Substitutions in a nanobody against an HTH cro/C1-type domain-containing protein

The starting design is a 126-residue nanobody with no reliably defined position on its target, an HTH cro/C1-type domain-containing protein. All structures and binding effects described here are computed predictions, not experimental observations.

Target sequence: MIKLTRLKEMIAEKGQTYKKCAAVIHVSPQTFTKKMHGSSMFGIEEANNLGDFLGMTGKEKIDIFLS

Starting nanobody: QVQLVESGGGLVQAGGSLRLSCAASGRTRSIFAIGWFRQAPGKEREIVGAIIWRVGNTYYADSVRGRVTISRDYAQNTVYLQMNSLKPEDTAVYYCAATTLILQRLPLLPGNVDYWGQGTQVTVSS

Structure prediction before any mutation:
């Protein structure tokens, strides 16, 4: 399961916005908001690219996206 | 794009075993999960089981639980379906399927499949 609450916290901790994160994974800000609310699914490549943008380790990516 | 090629289908006697293979090629790094579906004559396509590609967790449908095993060879980009104690009702076309979406729960549903293989026939005689 994706740990969306933790992901939201990380975005804030890194000083990033949903608009920036959406651009990183090539979706609209509206689509990104849907993904953060669980209304739309992340692709595995989207999760990897977002994790890289936020400075996640491989272990963190697994914990947040693949737990 | 991802291509999936099934092999290993054929005719087998009831009580026998058969191993199907699904070779994935192309952008395999985009794959979240690979699963096996089957479709018997006159029936809807149904999930047999699935494996989460990176972590190896598996799911099996109740109709085959205890008789099938899904495994992967990560280096060869190949997923296997080992079927044992085969019954005539296992006769079907078997399809390999892949999704690029991180699913919140298994099973993999047909609507979430991004890539299908061509299918391989399995026929179980009495």
């Amino acid at each position: 399961m994706i740990k969306l609450t933790r992901l939201k916290e990380m975005i804030a901790e890194k000083g990033q916005t949903y608009k920036k994160c959406a651009a990183v994974i090539h979706v609209s800000p509206q689509t990104f908001t849907k993904k953060m609310h669980g209304s739309s699914m992340f692709g595995i490549e989207e999760a990897n690219n977002l994790g890289d943008f936020l400075g996640m380790t491989g272990k963190e990516k697994i914990d947040i996206f693949l737990s | 794009q991802v291509q999936l090629v099934e092999s290993g289908g054929g005719l087998v006697q009831a009580g026998g075993s058969l191993r199907l293979s699904c070779a994935a090629s192309g952008r395999t790094r985009s794959i979240f999960a690979i699963g096996w579906f089957r479709q018997a004559p006159g029936k809807e396509r149904e999930i047999v089981g699935a494996i989460i590609w990176r972590v190896g967790n598996t799911y099996y449908a109740d109709s085959v639980r205890g008789r099938v095993t899904i495994s992967r060879d990560y280096a060869q980009n190949t997923v296997y379906l080992q079927m044992n104690s085969l019954k005539p009702e296992d006769t079907a076309v078997y399809y390999c399927a892949a999704t690029t979406l991180i699913l919140q729960r298994l099973p993999l549903l047909p609507g979430n499949v991004d890539y299908w293989g061509q299918g391989t026939q399995v026929t179980v005689s009495s």

Residues are numbered sequentially along each chain, without an antibody numbering scheme. Target residues are always identified as such, and all others belong to the nanobody. Each mutant is built on and compared with the running best, initially the starting design.

Mutant 1. Arginine 54 to isoleucine in CDR2 is combined with leucine 101 to tyrosine in CDR3. Neither original residue has assignable contacts. Predicted binding is improved, and the mutant becomes the running best. The nanobody now has a defined pose, with Ile54 against target Ile44 and Tyr101 against target Met41 and Gly43. Both new side chains plausibly suit these nonpolar surfaces, but their contributions cannot be separated.

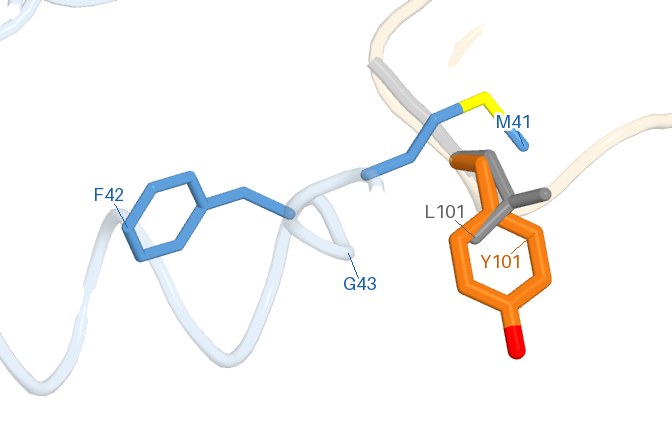
Leucine 101 to tyrosine beside target Met41, Phe42 and Gly43, with the old side chain gray, the new one orange and target residues blue. Dashes in these pictures mark polar contacts in a single prediction; a bond that most other predictions lack is treated as absent in the text.

Mutant 2. The substitutions are isoleucine 31 to valine and isoleucine 34 to valine in CDR1, with threonine 100 to serine in CDR3. Ile31 grazes target Ile44, Ile34 has no persistent contact, and Thr100 forms a backbone-to-backbone hydrogen bond with target Ile44. Predicted binding is essentially unchanged, so the running best stays. All three positions behave as before, while Arg29 gains packing against target Glu45. The deleted methyl groups appear to contribute little.

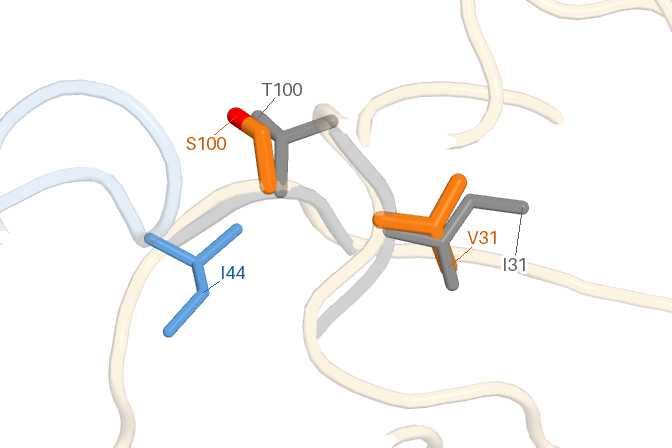
Threonine 100 to serine and isoleucine 31 to valine, with target Ile44.

Mutant 3. Tyrosine 101 to asparagine and glutamine 104 to leucine both alter CDR3. Tyr101 rests on target Met41 and Gly43, and Gln104 brushes target Met1. Predicted binding is greatly reduced, and the pair is dropped. The nanobody can no longer be placed reliably. A small amide probably cannot cover the surface that the aromatic ring does, although Leu104 may share responsibility.

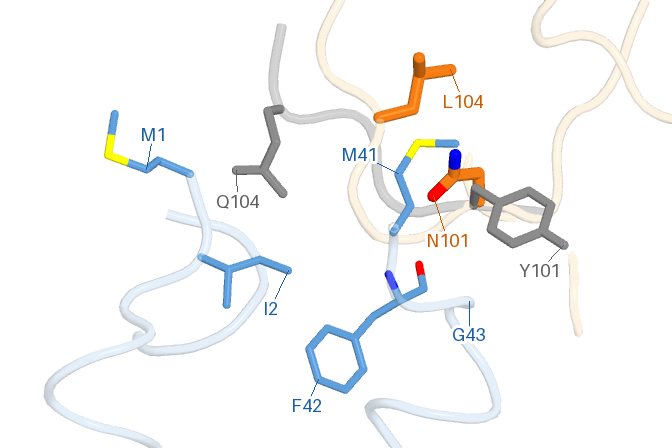
Tyrosine 101 to asparagine and glutamine 104 to leucine, overlaid on the earlier pose near target Met1, Met41 and Gly43.

Mutant 4. Arginine 29 to aspartate in CDR1 accompanies threonine 100 to serine and glutamine 104 to tyrosine. Arg29 forms a salt bridge with target Glu45, Thr100 bonds to the backbone of target Ile44, and Gln104 skims target Met1. This mutant shows sharply reduced predicted binding and is discarded. No dependable pose emerges. Aspartate would turn attraction to target Glu45 into repulsion, a plausible cause, though the effect of Tyr104 is not isolated.

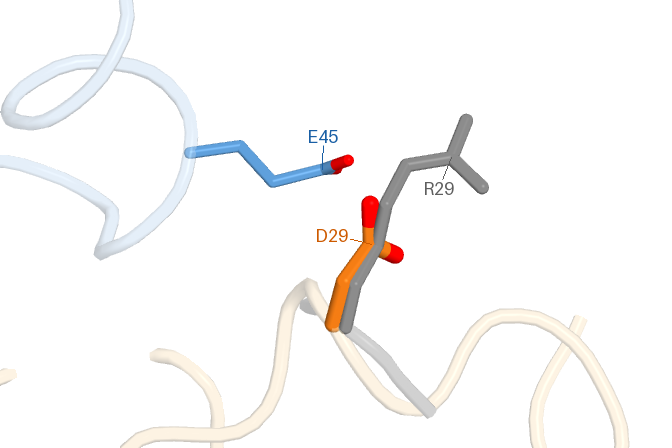
Arginine 29 to aspartate, overlaid on the earlier pose beside target Glu45.

Mutant 5. Isoleucine 31 to valine and threonine 100 to serine are now made on their own. Both original residues meet target Ile44, the first marginally and the second through the backbone. Predicted binding is about the same, and the running best is retained. Both contacts survive, although Ser30 stops packing against target Glu45. Serine presumably serves here because the hydrogen bond uses only main-chain atoms.

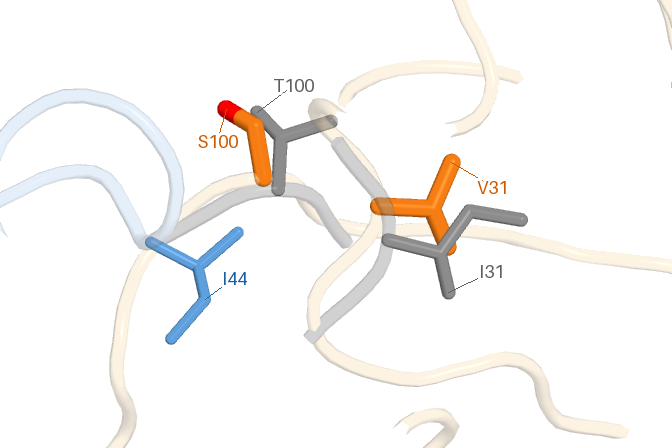
Target Ile44 with threonine 100 to serine and isoleucine 31 to valine.

Mutant 6. Phenylalanine 32 to tryptophan in CDR1 is paired with glutamine 104 to phenylalanine. Phe32 lies against target Ile44 and Leu66, whereas Gln104 only just reaches target Met1. Predicted binding is strongly reduced, and neither substitution is kept. The pose becomes uncertain. Tryptophan may fit poorly into the space that phenylalanine occupies, or the new ring at 104 may disturb CDR3.

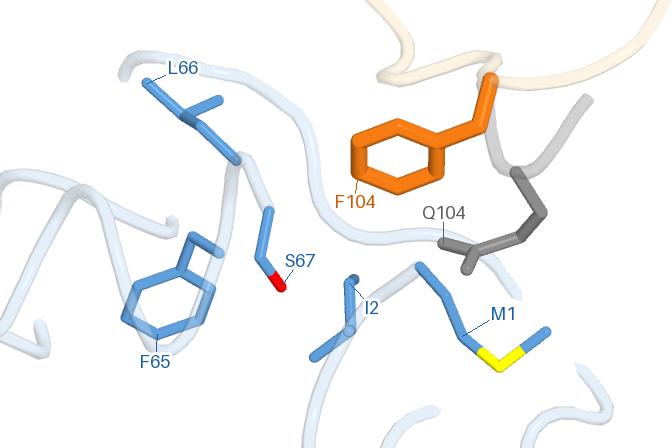
Glutamine 104 to phenylalanine, with target Met1, Ile2, Phe65, Leu66 and Ser67.

Mutant 7. Asparagine 57 to serine in CDR2 joins threonine 100 to serine and aspartate 114 to histidine in CDR3. Only Thr100 has a stable contact, its backbone bond to target Ile44. The combination improves predicted binding and becomes the running best. Ser100 keeps the bond, while Phe32 loses its packing on target Leu66 and Ile54 its packing on target Ile44. These contacts do not explain the gain. Since Ser100 appears in two neutral mutants, position 57 or 114 is the likelier source.

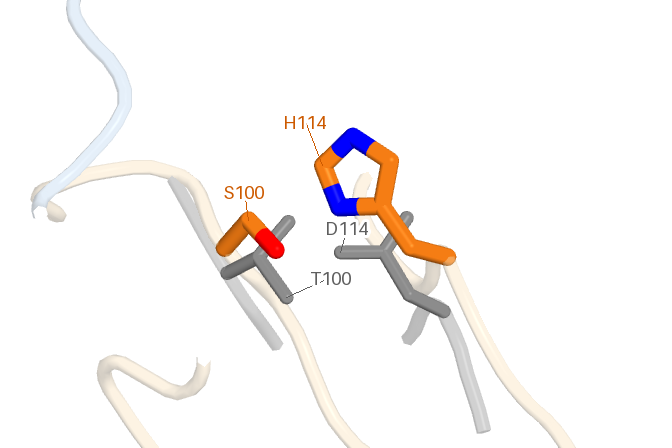
Threonine 100 to serine and aspartate 114 to histidine, with no target residue near enough to draw.

Mutant 8. Glutamine 104 to tryptophan is made with asparagine 112 to alanine, also in CDR3. Gln104 lightly touches target Met1 and Ile2, and Asn112 sits against target Met41. Predicted binding is reduced, leaving the running best in place. Trp104 packs against target Met1 and Ile2, and Phe32 regains target Leu66, but Ala112 loses contact. The added packing may not compensate for a shorter side chain beside target Met41.

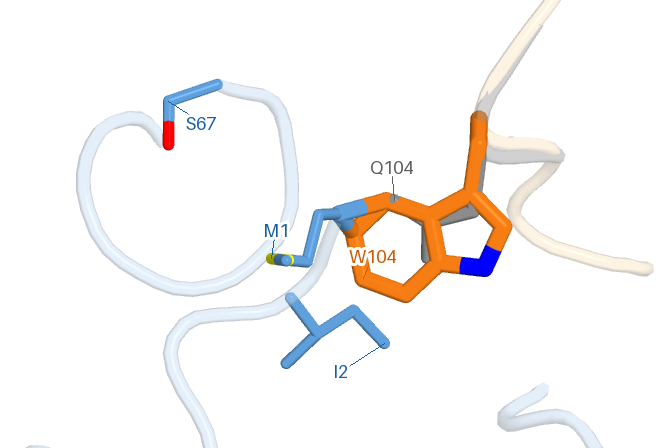
Glutamine 104 to tryptophan, with target Met1, Ile2 and Ser67.

Mutant 9. Arginine 29 to asparagine and serine 100 to valine replace, respectively, a salt-bridge partner of target Glu45 and the backbone partner of target Ile44. The result is reduced predicted binding, and the mutant is set aside. Asn29 only grazes target Ile44 and Glu45, Val100 keeps the backbone bond, and Phe32 regains target Leu66. Loss of the charge pair is the most evident explanation, though valine may contribute.

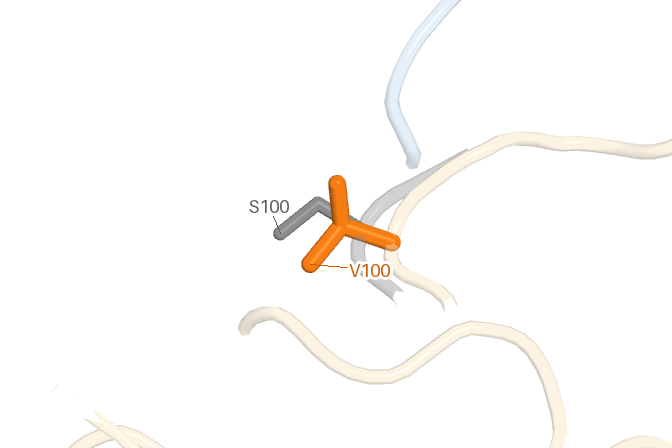
Serine 100 to valine, with no target residue in drawing range.

Mutant 10. This mutant carries serine 100 to lysine, glutamine 104 to glutamate and asparagine 112 to glycine. Ser100 bonds to target Ile44, Gln104 brushes target Met1 and Ile2, and Asn112 leans on target Met41. Predicted binding is reduced, and the set is not kept. Lys100 preserves the backbone bond, and Phe32 regains target Leu66. Glu104 hydrogen-bonds to the backbone of target Met1 and Ile2 and packs against the former, but Gly112 loses contact. As in mutant 8, gains at 104 may be outweighed by the loss at 112.

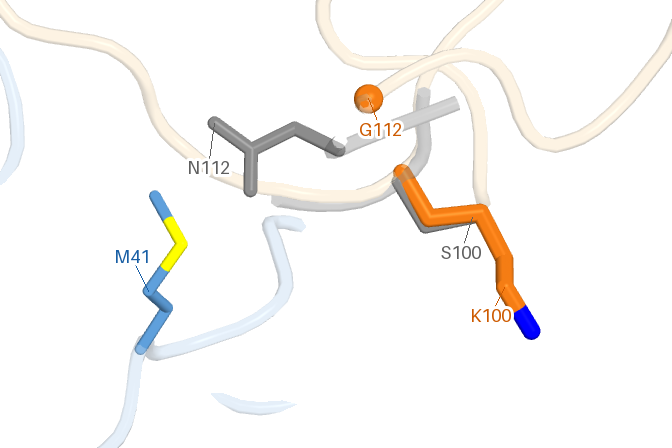
Serine 100 to lysine and asparagine 112 to glycine, with target Met41.

Mutant 11. Arginine 105 to phenylalanine, leucine 106 to proline and proline 110 to serine alter a stretch of CDR3 without lasting target contacts. Predicted binding is improved, and all three are carried forward. The new residues also stay off the interface. Phe32 regains target Leu66, but it does so in mutants 8 to 10 as well, so this is an incomplete explanation. Moving a proline, which restricts the backbone, may favor a suitable loop shape.

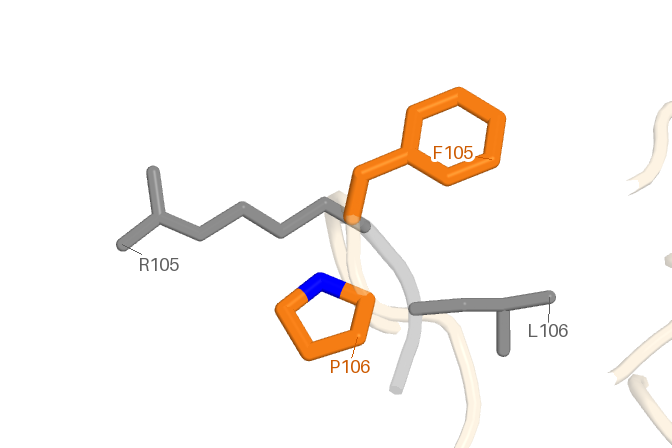
Arginine 105 to phenylalanine and leucine 106 to proline, with no target residue close enough to show.

Mutant 12. Proline 107 to serine and leucine 108 to aspartate fall in the same stretch, where neither original residue steadily touches the target. With improved predicted binding, this mutant becomes the running best. Ser107 and Asp108 make no stable contacts either, so the interface offers no direct explanation. Polar residues may suit an exposed segment, or removing the proline may relax the loop.

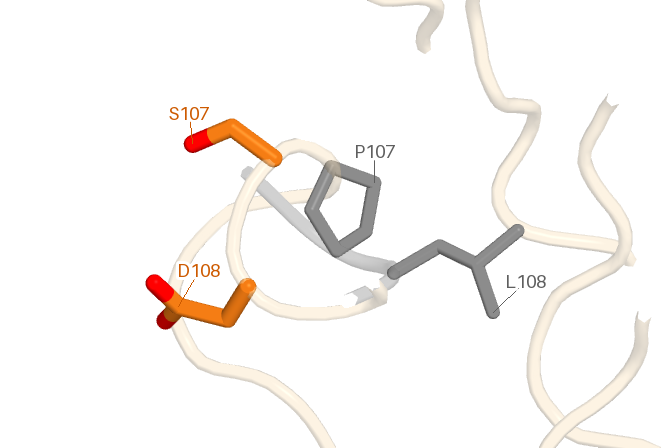
Proline 107 to serine and leucine 108 to aspartate, with the earlier nanobody overlaid on the mutant's pose and no target residue drawn.

Mutant 13. Isoleucine 102 to leucine in CDR3 is combined with glutamine 104 to glycine. Ile102 forms a backbone-to-backbone hydrogen bond with target Phe42 and nestles against target Gly43, Ile44, Phe65 and Leu66. Gln104 now packs against target Met1. Predicted binding is greatly reduced, and both substitutions are dropped. Leu102 keeps the bond and adds packing on target Ile2 and Phe42 but loses target Leu66, while Gly104 scarcely reaches target Met1. The hydrophobic patch may prefer isoleucine's branching, or glycine may loosen the loop.

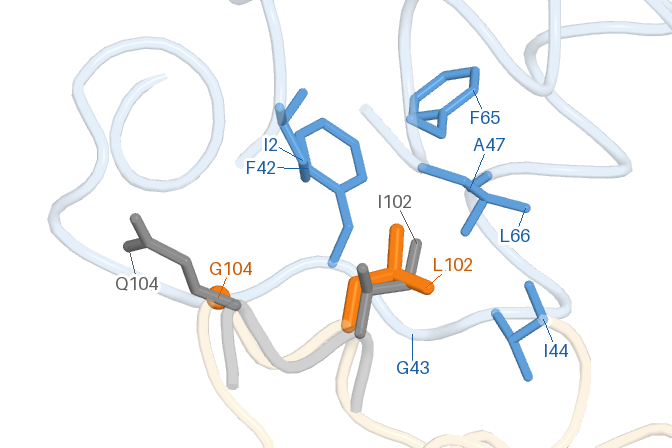
Isoleucine 102 to leucine and glutamine 104 to glycine, with target Ile2, Phe42, Ile44, Phe65 and Leu66.

Mutant 14. Arginine 29 to leucine comes with serine 100 to arginine and isoleucine 102 to valine. Arg29 packs and pairs with target Glu45, Ser100 bonds to target Ile44, and Ile102 occupies the hydrophobic patch. A large reduction in predicted binding follows, and the running best stands. The mutant has no trustworthy placement. A missing salt bridge, crowding at 100 and less complete packing at 102 could each contribute.

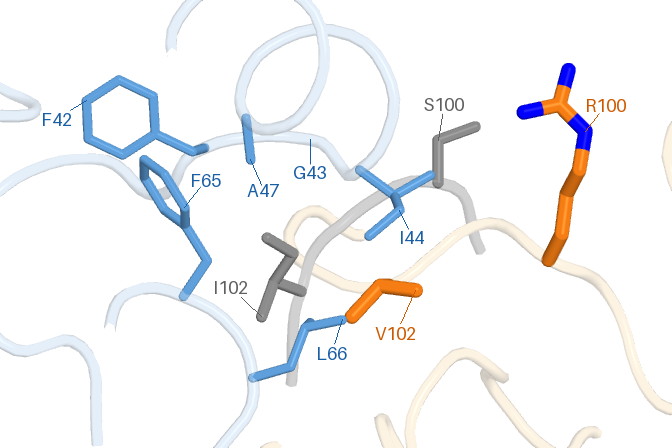
Isoleucine 102 to valine and serine 100 to arginine, with target Phe42, Ile44, Phe65 and Leu66.

Mutant 15. Phenylalanine 32 to tryptophan is paired with serine 100 to phenylalanine. Phe32 covers target Ile44 and Leu66, and Ser100 bonds to the backbone of target Ile44. Predicted binding is sharply reduced, so the pair is discarded. Both new residues retain those contacts, and Leu103 gains target Met41, but Arg29 loses its packing on target Glu45 and Ile102 loses target Phe65. The added bulk probably displaces neighboring interface residues.

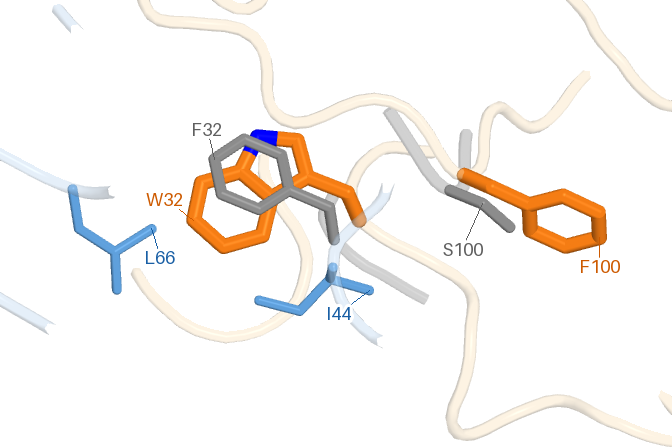
Serine 100 to phenylalanine and phenylalanine 32 to tryptophan, with target Ile44 and Leu66.

Mutant 16. The substitutions are arginine 29 to serine and tyrosine 101 to leucine. Arg29 packs against target Glu45 and forms a salt bridge with it, while Tyr101 rests on target Met41. Together they reduce predicted binding and are not kept. Ser29 hydrogen-bonds to target Glu45, and Leu101 still meets target Met41. The partners are the same, but a neutral hydroxyl and an aliphatic side chain may engage them less effectively than a charge and a ring.

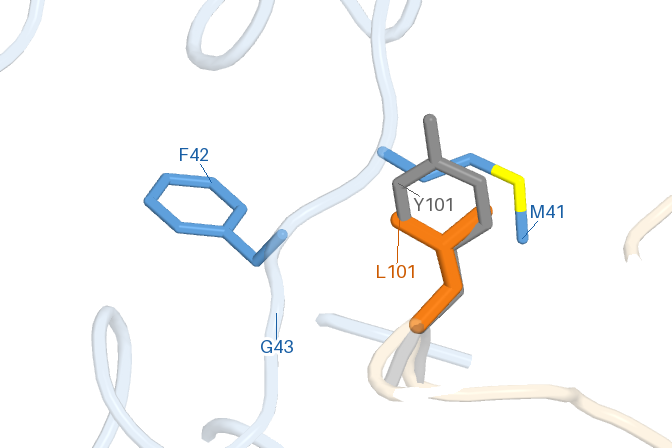
Tyrosine 101 to leucine, with target Met41, Phe42 and Gly43.

Mutant 17. Arginine 27 to leucine and arginine 29 to proline in CDR1 accompany isoleucine 102 to threonine. Both arginines form salt bridges with target Glu45, and Ile102 bonds to target Phe42 while filling the hydrophobic patch. Predicted binding is greatly reduced, and the mutant is dropped. Its position on the target is unresolved. Removing both charges while putting a hydroxyl in the nonpolar patch probably undermines two anchors at once.

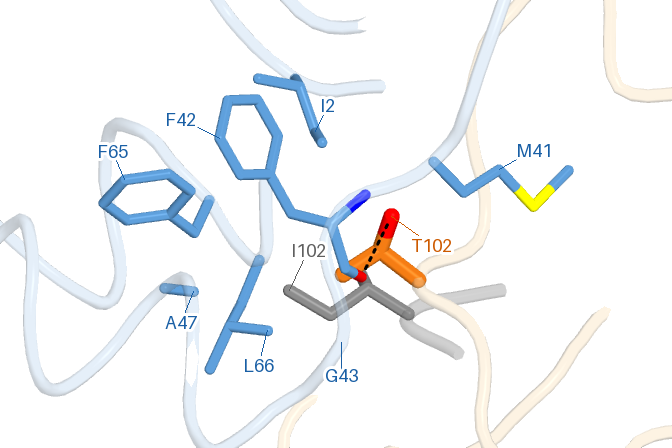
Isoleucine 102 to threonine, with target Phe42, Gly43, Phe65 and Leu66.

Mutant 18. Arginine 27 to threonine is made with tyrosine 101 to valine. Arg27 pairs with target Glu45, and Tyr101 lies on target Met41. Predicted binding is strongly reduced, and the running best is retained. Thr27 has no stable contact, although Val101 packs against target Met41 and Phe42 and Ile54 returns to target Ile44. These additions apparently cannot offset losing the salt bridge, the ring or both.

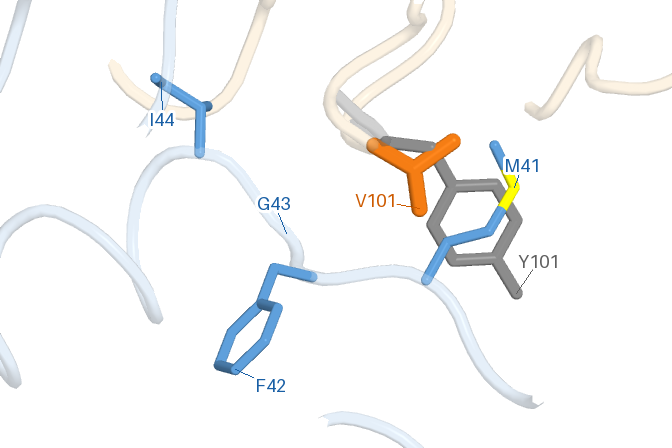
Tyrosine 101 to valine, with target Met41, Phe42, Gly43 and Ile44.

The overall best design is mutant 12, which also carries the substitutions of mutants 1, 7 and 11. Its predicted binding is greatly improved over the start, and its interface is modelled with moderate confidence.

Final nanobody: QVQLVESGGGLVQAGGSLRLSCAASGRTRSIFAIGWFRQAPGKEREIVGAIIWIVGSTYYADSVRGRVTISRDYAQNTVYLQMNSLKPEDTAVYYCAATSYILQFPSDLSGNVHYWGQGTQVTVSS

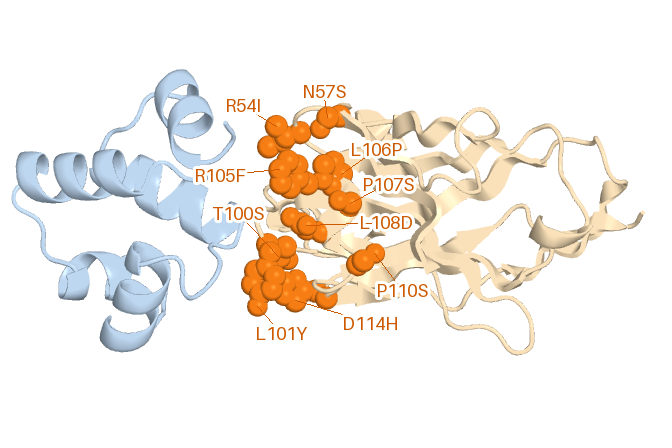
The whole final complex, with the target pale blue, the nanobody pale orange and side chains that differ from the start as orange spheres.

The predictions favor a binder whose CDR3 pairs with the target backbone, Ser100 with target Ile44 and Ile102 with target Phe42. Position 100 suits a small residue such as serine or threonine. Isoleucine at 102 and phenylalanine at 32 together cover the hydrophobic patch of target Ile44, Phe65 and Leu66. Around this core, the preferred arrangement places an aromatic Tyr101 and Asn112 against target Met41, Gln104 against target Met1, and positively charged Arg27 and Arg29 at target Glu45, with Ser30 alongside. Changes away from the interface, notably within positions 105 to 110, can also improve predicted binding, perhaps through loop shape.

The predictions disfavor removing either CDR1 arginine, replacing Tyr101 or Ile102, enlarging positions 32 or 100, and shortening Asn112. No mutant that replaces Gln104 improves predicted binding, even when it adds contacts. Because every mutant combines substitutions, these preferences are inferred from recurring patterns rather than isolated effects.